# A helical minibinder for a DUF1540 domain-containing protein

The target, a DUF1540 domain-containing protein: MTKLDCNVTSCLHNSDNYCCKSAIIVEGSQAKDSYDTCCGSFDENKDGSFRNLFKTPESRLEVDCEAVNCVYNEDRHCSAEHIGIAGDGASTAEHTECSTFKTR

The starting design, a 78-residue minibinder: SSLFEDILGRIVRRVYKSLRDDPSLSRYSYEEFEKLVDRLADKIFEDYDLSEEEKEVLRELAKEQTKSEFEEFKKKHQ

Here is the predicted structure of the unmutated complex.
Amino acid sequence: MTKLDCNVTSCLHNSDNYCCKSAIIVEGSQAKDSYDTCCGSFDENKDGSFRNLFKTPESRLEVDCEAVNCVYNEDRHCSAEHIGIAGDGASTAEHTECSTFKTR
Amino acid sequence: SSLFEDILGRIVRRVYKSLRDDPSLSRYSYEEFEKLVDRLADKIFEDYDLSEEEKEVLRELAKEQTKSEFEEFKKKHQ
Repeated sequence: MTKLDCNVTSCLHNSDNYCCKSAIIVEGSQAKDSYDTCCGSFDENKDGSFRNLFKTPESRLEVDCEAVNCVYNEDRHCSAEHIGIAGDGASTAEHTECSTFKTR
Repeated sequence: SSLFEDILGRIVRRVYKSLRDDPSLSRYSYEEFEKLVDRLADKIFEDYDLSEEEKEVLRELAKEQTKSEFEEFKKKHQ
């Protein structure tokens, strides 16, 4: 499991820069840098709801990852101890990125 | 997914990131935006051994898949 910080506060699953999902997928099978990646689990919070208000946020979750060129990618799973998901003001998954991506 | 689909995804993500990071692109015409997509695609194509036909298909698909995002981006930055 991987520790996650996520600054994408427009995501339905974001709570205090944690993710309330137990697993996410990072997309970007051909990625050469962070810009080529995104959080495929992003879901826009269009009405500003606080659906996560009563959920216990998890600091660690499973991260599946299509970005096989990342040094942390082990068989499409992230082995990094800590990752960041970035994309302030995102309205779609493609506005987000894995800021921890590092090419081999 | 196929290598072709994966390259398309990479182009599309780069287009979205460019719009996210440069509000001045809201002043682009659609023709100017198409040229931006072509330039971003052409840079990515340097990493692959693609035929000119494959490149042209990818350019057209990338424009098609990013058109509505460009339209929303322009509305947001009126």

The site on the target is mostly loop, with Y35, D36, E94 and H95 in helices. It is rich in acidic side chains and offers exposed backbone for hydrogen bonding. The binder meets it mainly with helix 1, which presents D6, R10, R13, R14, Y16, K17, R20 and D21. Binder Y48, in a loop, and E69, in helix 4, add further contacts.

All structures and binding effects described here are computed, not measured. Each variant carries replacements in the binder and is compared with the incumbent, the best design so far.

1. L3M/D6S/R10L is predicted to weaken binding. M3 lies more closely against target Q30 than L3 did, and S6 keeps the hydrogen bond to target S29 but leaves Q30. L10 still touches target D36, without the arginine's salt bridge or its reach to Q30 and K32. Binder R14 also loses its salt bridge to target D33. Reduced charge pairing is a plausible cause, though the replacements cannot be separated.

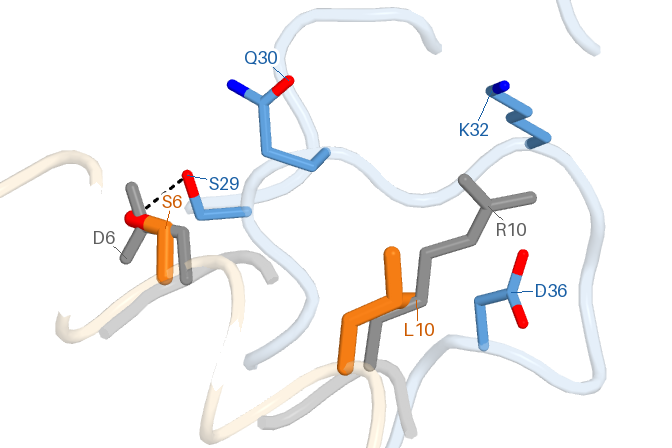
R10L and D6S beside target S29, Q30, K32 and D36, with old side chains in gray, new ones in orange and target residues in blue. Each close-up shows one of several predicted models, with close polar atoms joined by dashes; the text follows the consensus of the predictions, so the two can differ.

2. With L3V/R10Q/Y16D, the modelled interaction gets much weaker, and no reliable binding arrangement emerges. L3 only grazed target Q30, but R10 paired with target D36, which neutral glutamine cannot do by charge. Y16 rested on target T92, E94 and H95. Aspartate there would remove the ring and bring negative charge toward E94.

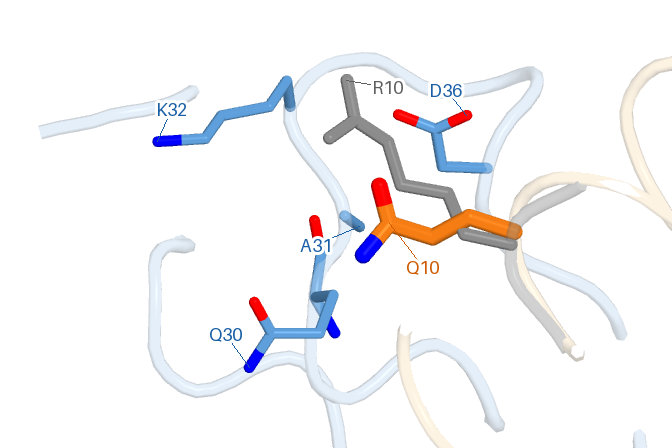
R10Q laid onto the incumbent's pose, near target Q30, K32 and D36.

3. K17E alone is expected to hurt greatly, leaving the binder's placement uncertain. In the incumbent, K17 hydrogen-bonds to the backbone of target Y35, T37, E94 and T96, and lies against Y35, H95 and E97. A lysine ammonium group suits a cluster of backbone carbonyls. Glutamate cannot donate to them and would probably be repelled by the nearby acids.

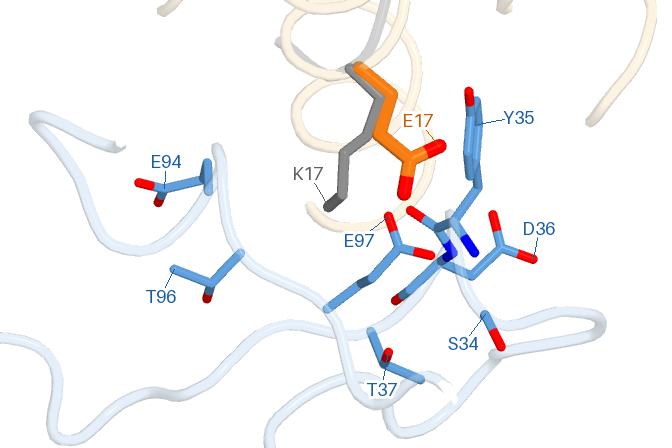
K17E laid onto the incumbent's pose, among target Y35, T37, E94, T96 and E97.

4. R14K/K17R/K67E is far less likely to bind, by the model, which finds no convincing complex. K67 had no consistent target contact, and the other replacements both preserve charge. Lysine may fail to span target D33 and D36 as R14 does, or arginine's broad tip may not fit the backbone niche of K17. Positive charge at these two positions is apparently no guarantee.

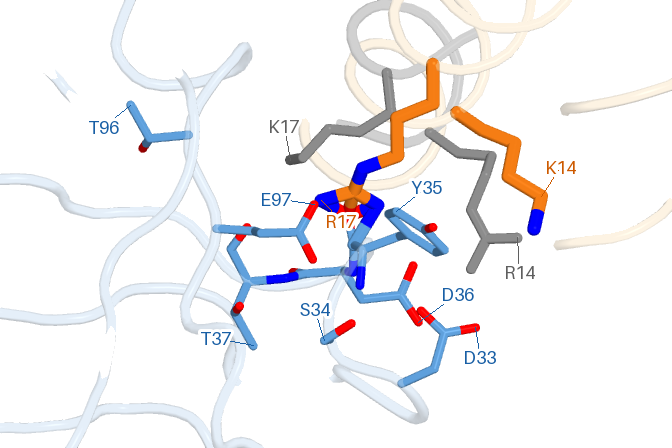
K17R and R14K near target D33, Y35, D36, T37 and T96.

5. V12I/S18V/E72I is predicted to strengthen binding and becomes the incumbent. None of the old side chains held a steady contact with the target, and of the new ones only I12 brushes it, at E94. The contacts hardly explain the gain. All three replacements add hydrophobic character, which might improve packing within the binder.

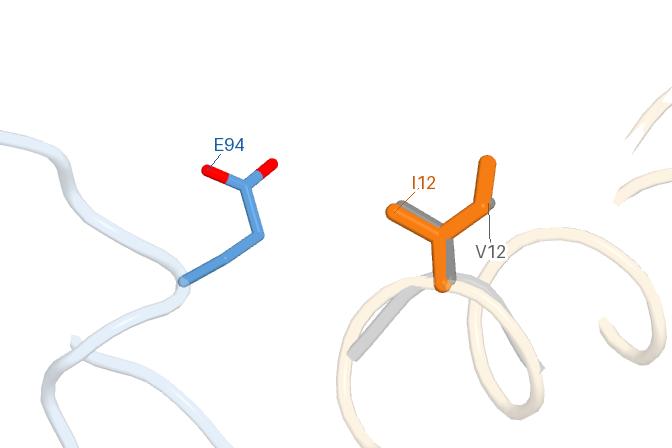
V12I beside target E94.

6. L3Y/I7K/R14G is expected to hurt badly, and the binder no longer docks with confidence. L3 lay against target Q30, with I7 at its fringe. Glycine strips away the side chain with which R14 bridged target D33 and D36 and leaned on Y35, and it also tends to loosen a helix. That makes R14G the leading suspect, though it is not tested alone.

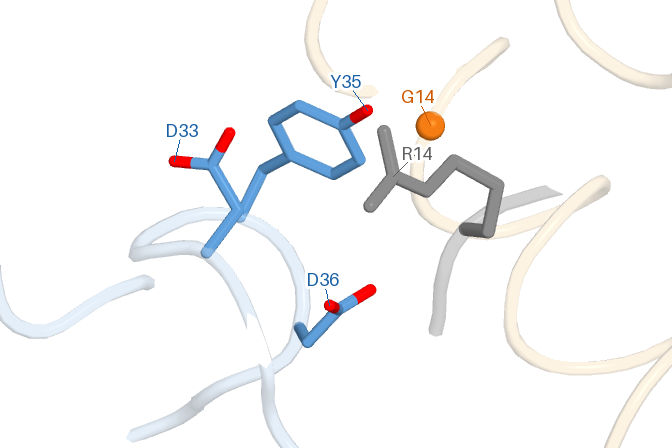
R14G near target D33, Y35 and D36.

7. The modelled interaction weakens sharply with I12H/R13N/D21I, which has no dependable pose. R13 hydrogen-bonded to the backbone of target D36 and stretched across T37, C38 and E94, a reach asparagine probably lacks. Isoleucine cannot reproduce the hydrogen bond from D21 to target Y35. Histidine adds polarity at a position that only skimmed target E94.

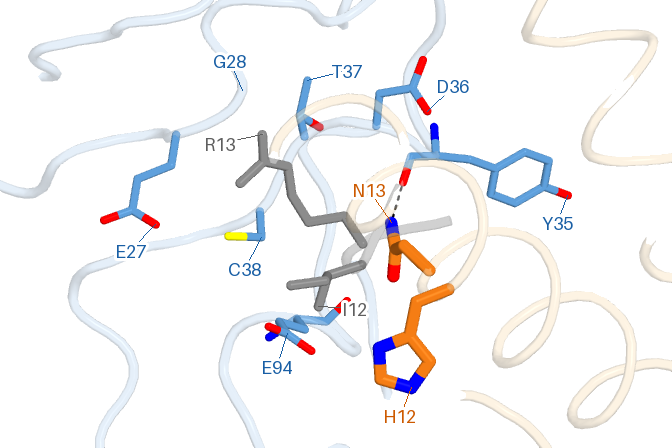
R13N and I12H near target D36, T37, C38 and E94.

8. K17E/E69Q/K76E is predicted to weaken binding severely, with no trustworthy placement. E69 hydrogen-bonded to target H95, while K76 made only glancing contact with target G89. Since K17E did comparable harm alone, losing the lysine's backbone hydrogen bonds could account for the whole result. Little can be concluded about the other two replacements.

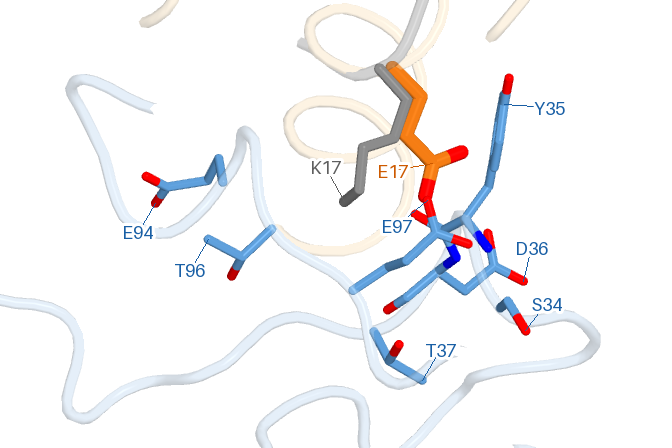
K17E laid onto the incumbent's pose, surrounded by target Y35, T37, E94 and T96.

9. By the model, D21R/D47A/Y48T is much less likely to bind, and its position on the target is unresolved. D47 scarcely reached target K32, but the other two residues made hydrogen bonds: D21 to target Y35 and Y48 to target Q30. Arginine is a poor substitute for an acceptor, and threonine is probably too short to reach Q30. Adding positive charge against this acidic site does not automatically help.

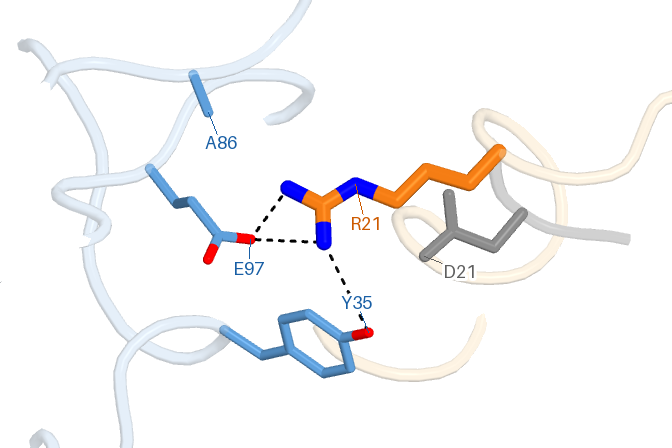
D21R near target Y35, A86 and E97.

10. L3I/D6E/Y16R makes the modelled interaction far weaker and yields no credible complex. L3 and D6 both touched target Q30, and D6 hydrogen-bonded to target S29, so even these conservative replacements could disturb the fit. Y16R exchanges the ring lying on target T92, E94 and H95 for a flexible cation. Variants with either charge here fare poorly, suggesting that the flat surface matters, although neither isolates the position.

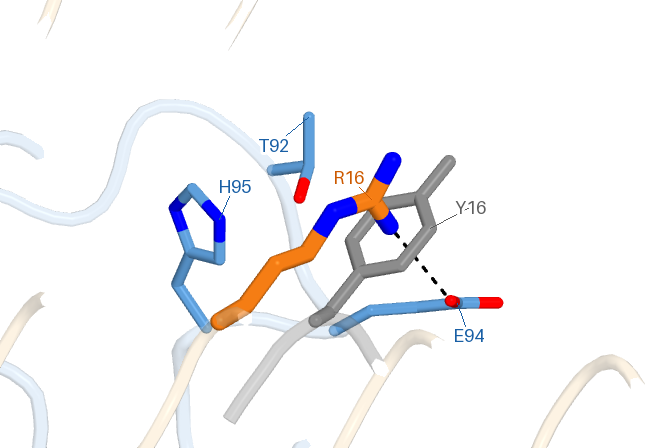
Y16R beside target T92, E94 and H95.

11. F4M/E69N/F73I is expected to hurt. N69 loses the hydrogen bond E69 made to target H95, while positions 4 and 73 stay clear of the target before and after. The binder shifts, so that L3 and D6 lose their hold on target S29 and Q30. Binder K17 gains a salt bridge to target E97 and V18 meets target Y35, but binder D21 comes close to the like charge of E97. The lost hydrogen bond or altered internal packing could underlie the movement.

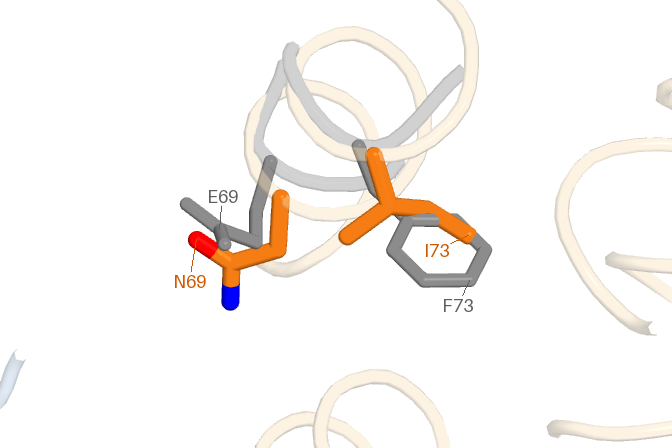
E69N and F73I, with the old binder laid onto the new pose and no target residue close enough to draw.

12. S24A/Y30F/Q65S is more likely to bind, by the model, and takes over as the incumbent. These positions, in binder helices 2, 3 and 4, have no stable target contact in either form. Binder D6 and R20 even lose their packing against target Q30 and H95, respectively. The contacts do not account for the improvement, which may arise within the fold.

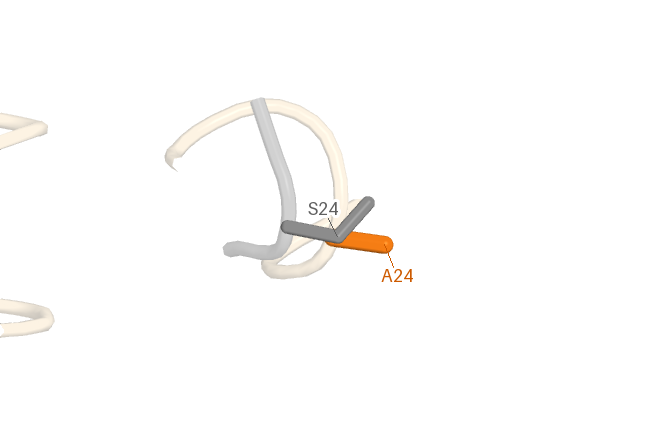
S24A, with no target residue close enough to draw.

13. R20Q/D21Y/Y48K is predicted to weaken binding greatly, and no clear pose is found. R20 hydrogen-bonded to the backbone of target H95 and formed a salt bridge with E97. Glutamine could donate a hydrogen bond but lacks the charge. The other replacements put a bulky ring where D21 bonded to target Y35 and remove the ring that served target Q30.

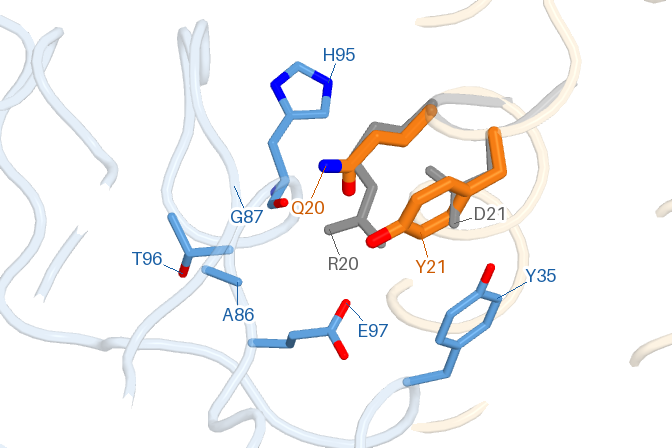
R20Q and D21Y laid onto the incumbent's pose, near target Y35, H95 and E97.

14. R13V/R14E/E69I is expected to hurt heavily, and the model cannot place it reliably. R14E sets an acid opposite target D33 and D36, presumably turning attraction into repulsion. Valine cannot make the hydrogen bond from R13 to the target D36 backbone, nor isoleucine the one from E69 to target H95. Any of these losses could contribute.

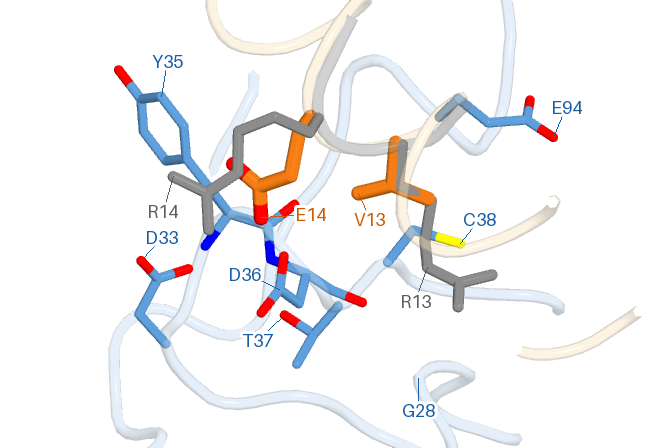
R13V and R14E laid onto the incumbent's pose, near target D33, D36, T37 and C38.

15. With G9A alone, the modelled interaction gets stronger, and this variant becomes the incumbent. Neither glycine nor alanine holds a contact with the target. One turn along the helix, binder R13 trades its hydrogen bond to the target D36 backbone for packing and a salt bridge with target E27. Binder K17 gains contact with target E94. Alanine favors helix formation and may steady the segment carrying these side chains.

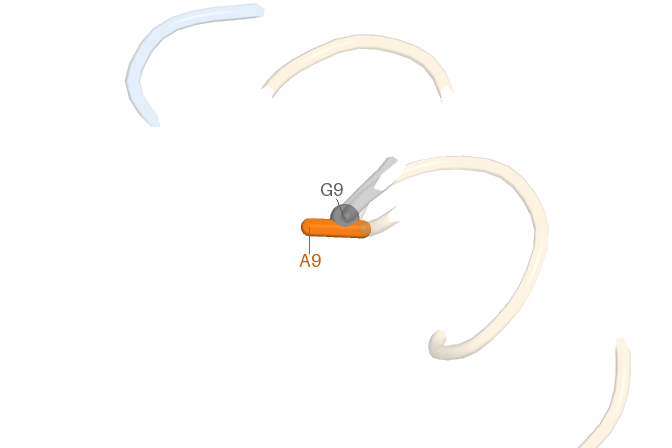
G9A, with no target residue near enough to be shown.

16. R10Q/R20Q/E69Y is far less likely to bind, by the model, and lacks a well-defined pose. The glutamines remove the charges that paired with target D36 and E97, toward opposite ends of the site. Tyrosine brings a bulky ring where E69 hydrogen-bonded to target H95. The result is consistent with a need for both arginines, without establishing either individually.

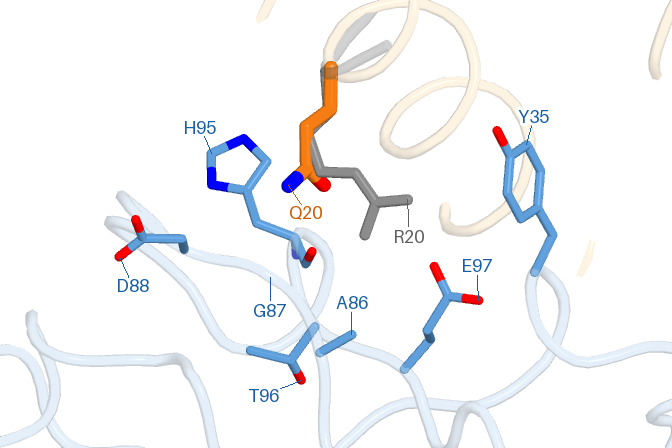
R20Q laid onto the incumbent's pose, beside target H95, T96 and E97.

17. R10F/R14Y/Y16K is predicted to weaken binding drastically, leaving the complex in doubt. Aromatic rings might pack where the two arginines did, but cannot replace their salt bridges to target D33 and D36. Lysine meanwhile removes the ring that covered target T92, E94 and H95. Where charge and aromatic surface sit seems to matter as much as their presence.

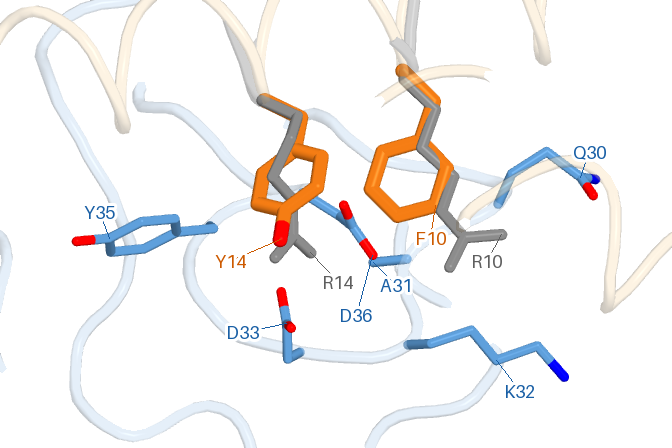
R10F and R14Y laid onto the incumbent's pose, near target Q30, D33, Y35 and D36.

The best design is variant 15, which carries G9A/V12I/S18V/S24A/Y30F/Q65S/E72I. It is predicted to bind far better than the start, with a confidently modelled interface.

Its sequence: SSLFEDILARIIRRVYKVLRDDPALSRYSFEEFEKLVDRLADKIFEDYDLSEEEKEVLRELAKESTKSEFEIFKKKHQ

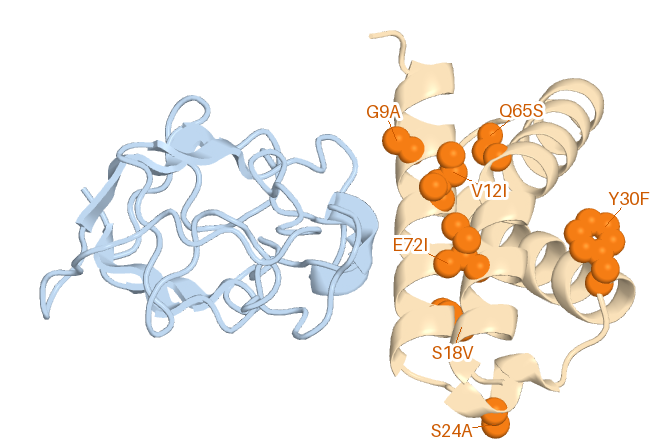
The final complex, with the target in pale blue, the binder in pale orange and side chains that differ from the start as orange spheres.

The predictions favor a helix that presents long, basic side chains at particular positions. Binder K17 is the best-supported requirement, donating hydrogen bonds to the backbone of target Y35, T37, E94 and T96. Around it, binder arginines pair with target acids: R10 with D36, R13 with E27, R14 with D33 and D36, and R20 with E97. Binder Y16 supplies a ring for target T92, E94 and H95. At the edges, binder D6, D21, Y48 and E69 hydrogen-bond to target S29, Y35, Q30 and H95, respectively. Apart from K17, the evidence for these residues comes from contacts and combined replacements.

The predictions disfavor neutralizing or reversing the basic residues, exchanging lysine and arginine at positions 14 and 17 together, and giving up the ring at 16 or the peripheral hydrogen bonds. They favor keeping that face intact and refining positions with little or no target contact, as with alanine in place of glycine in the binding helix.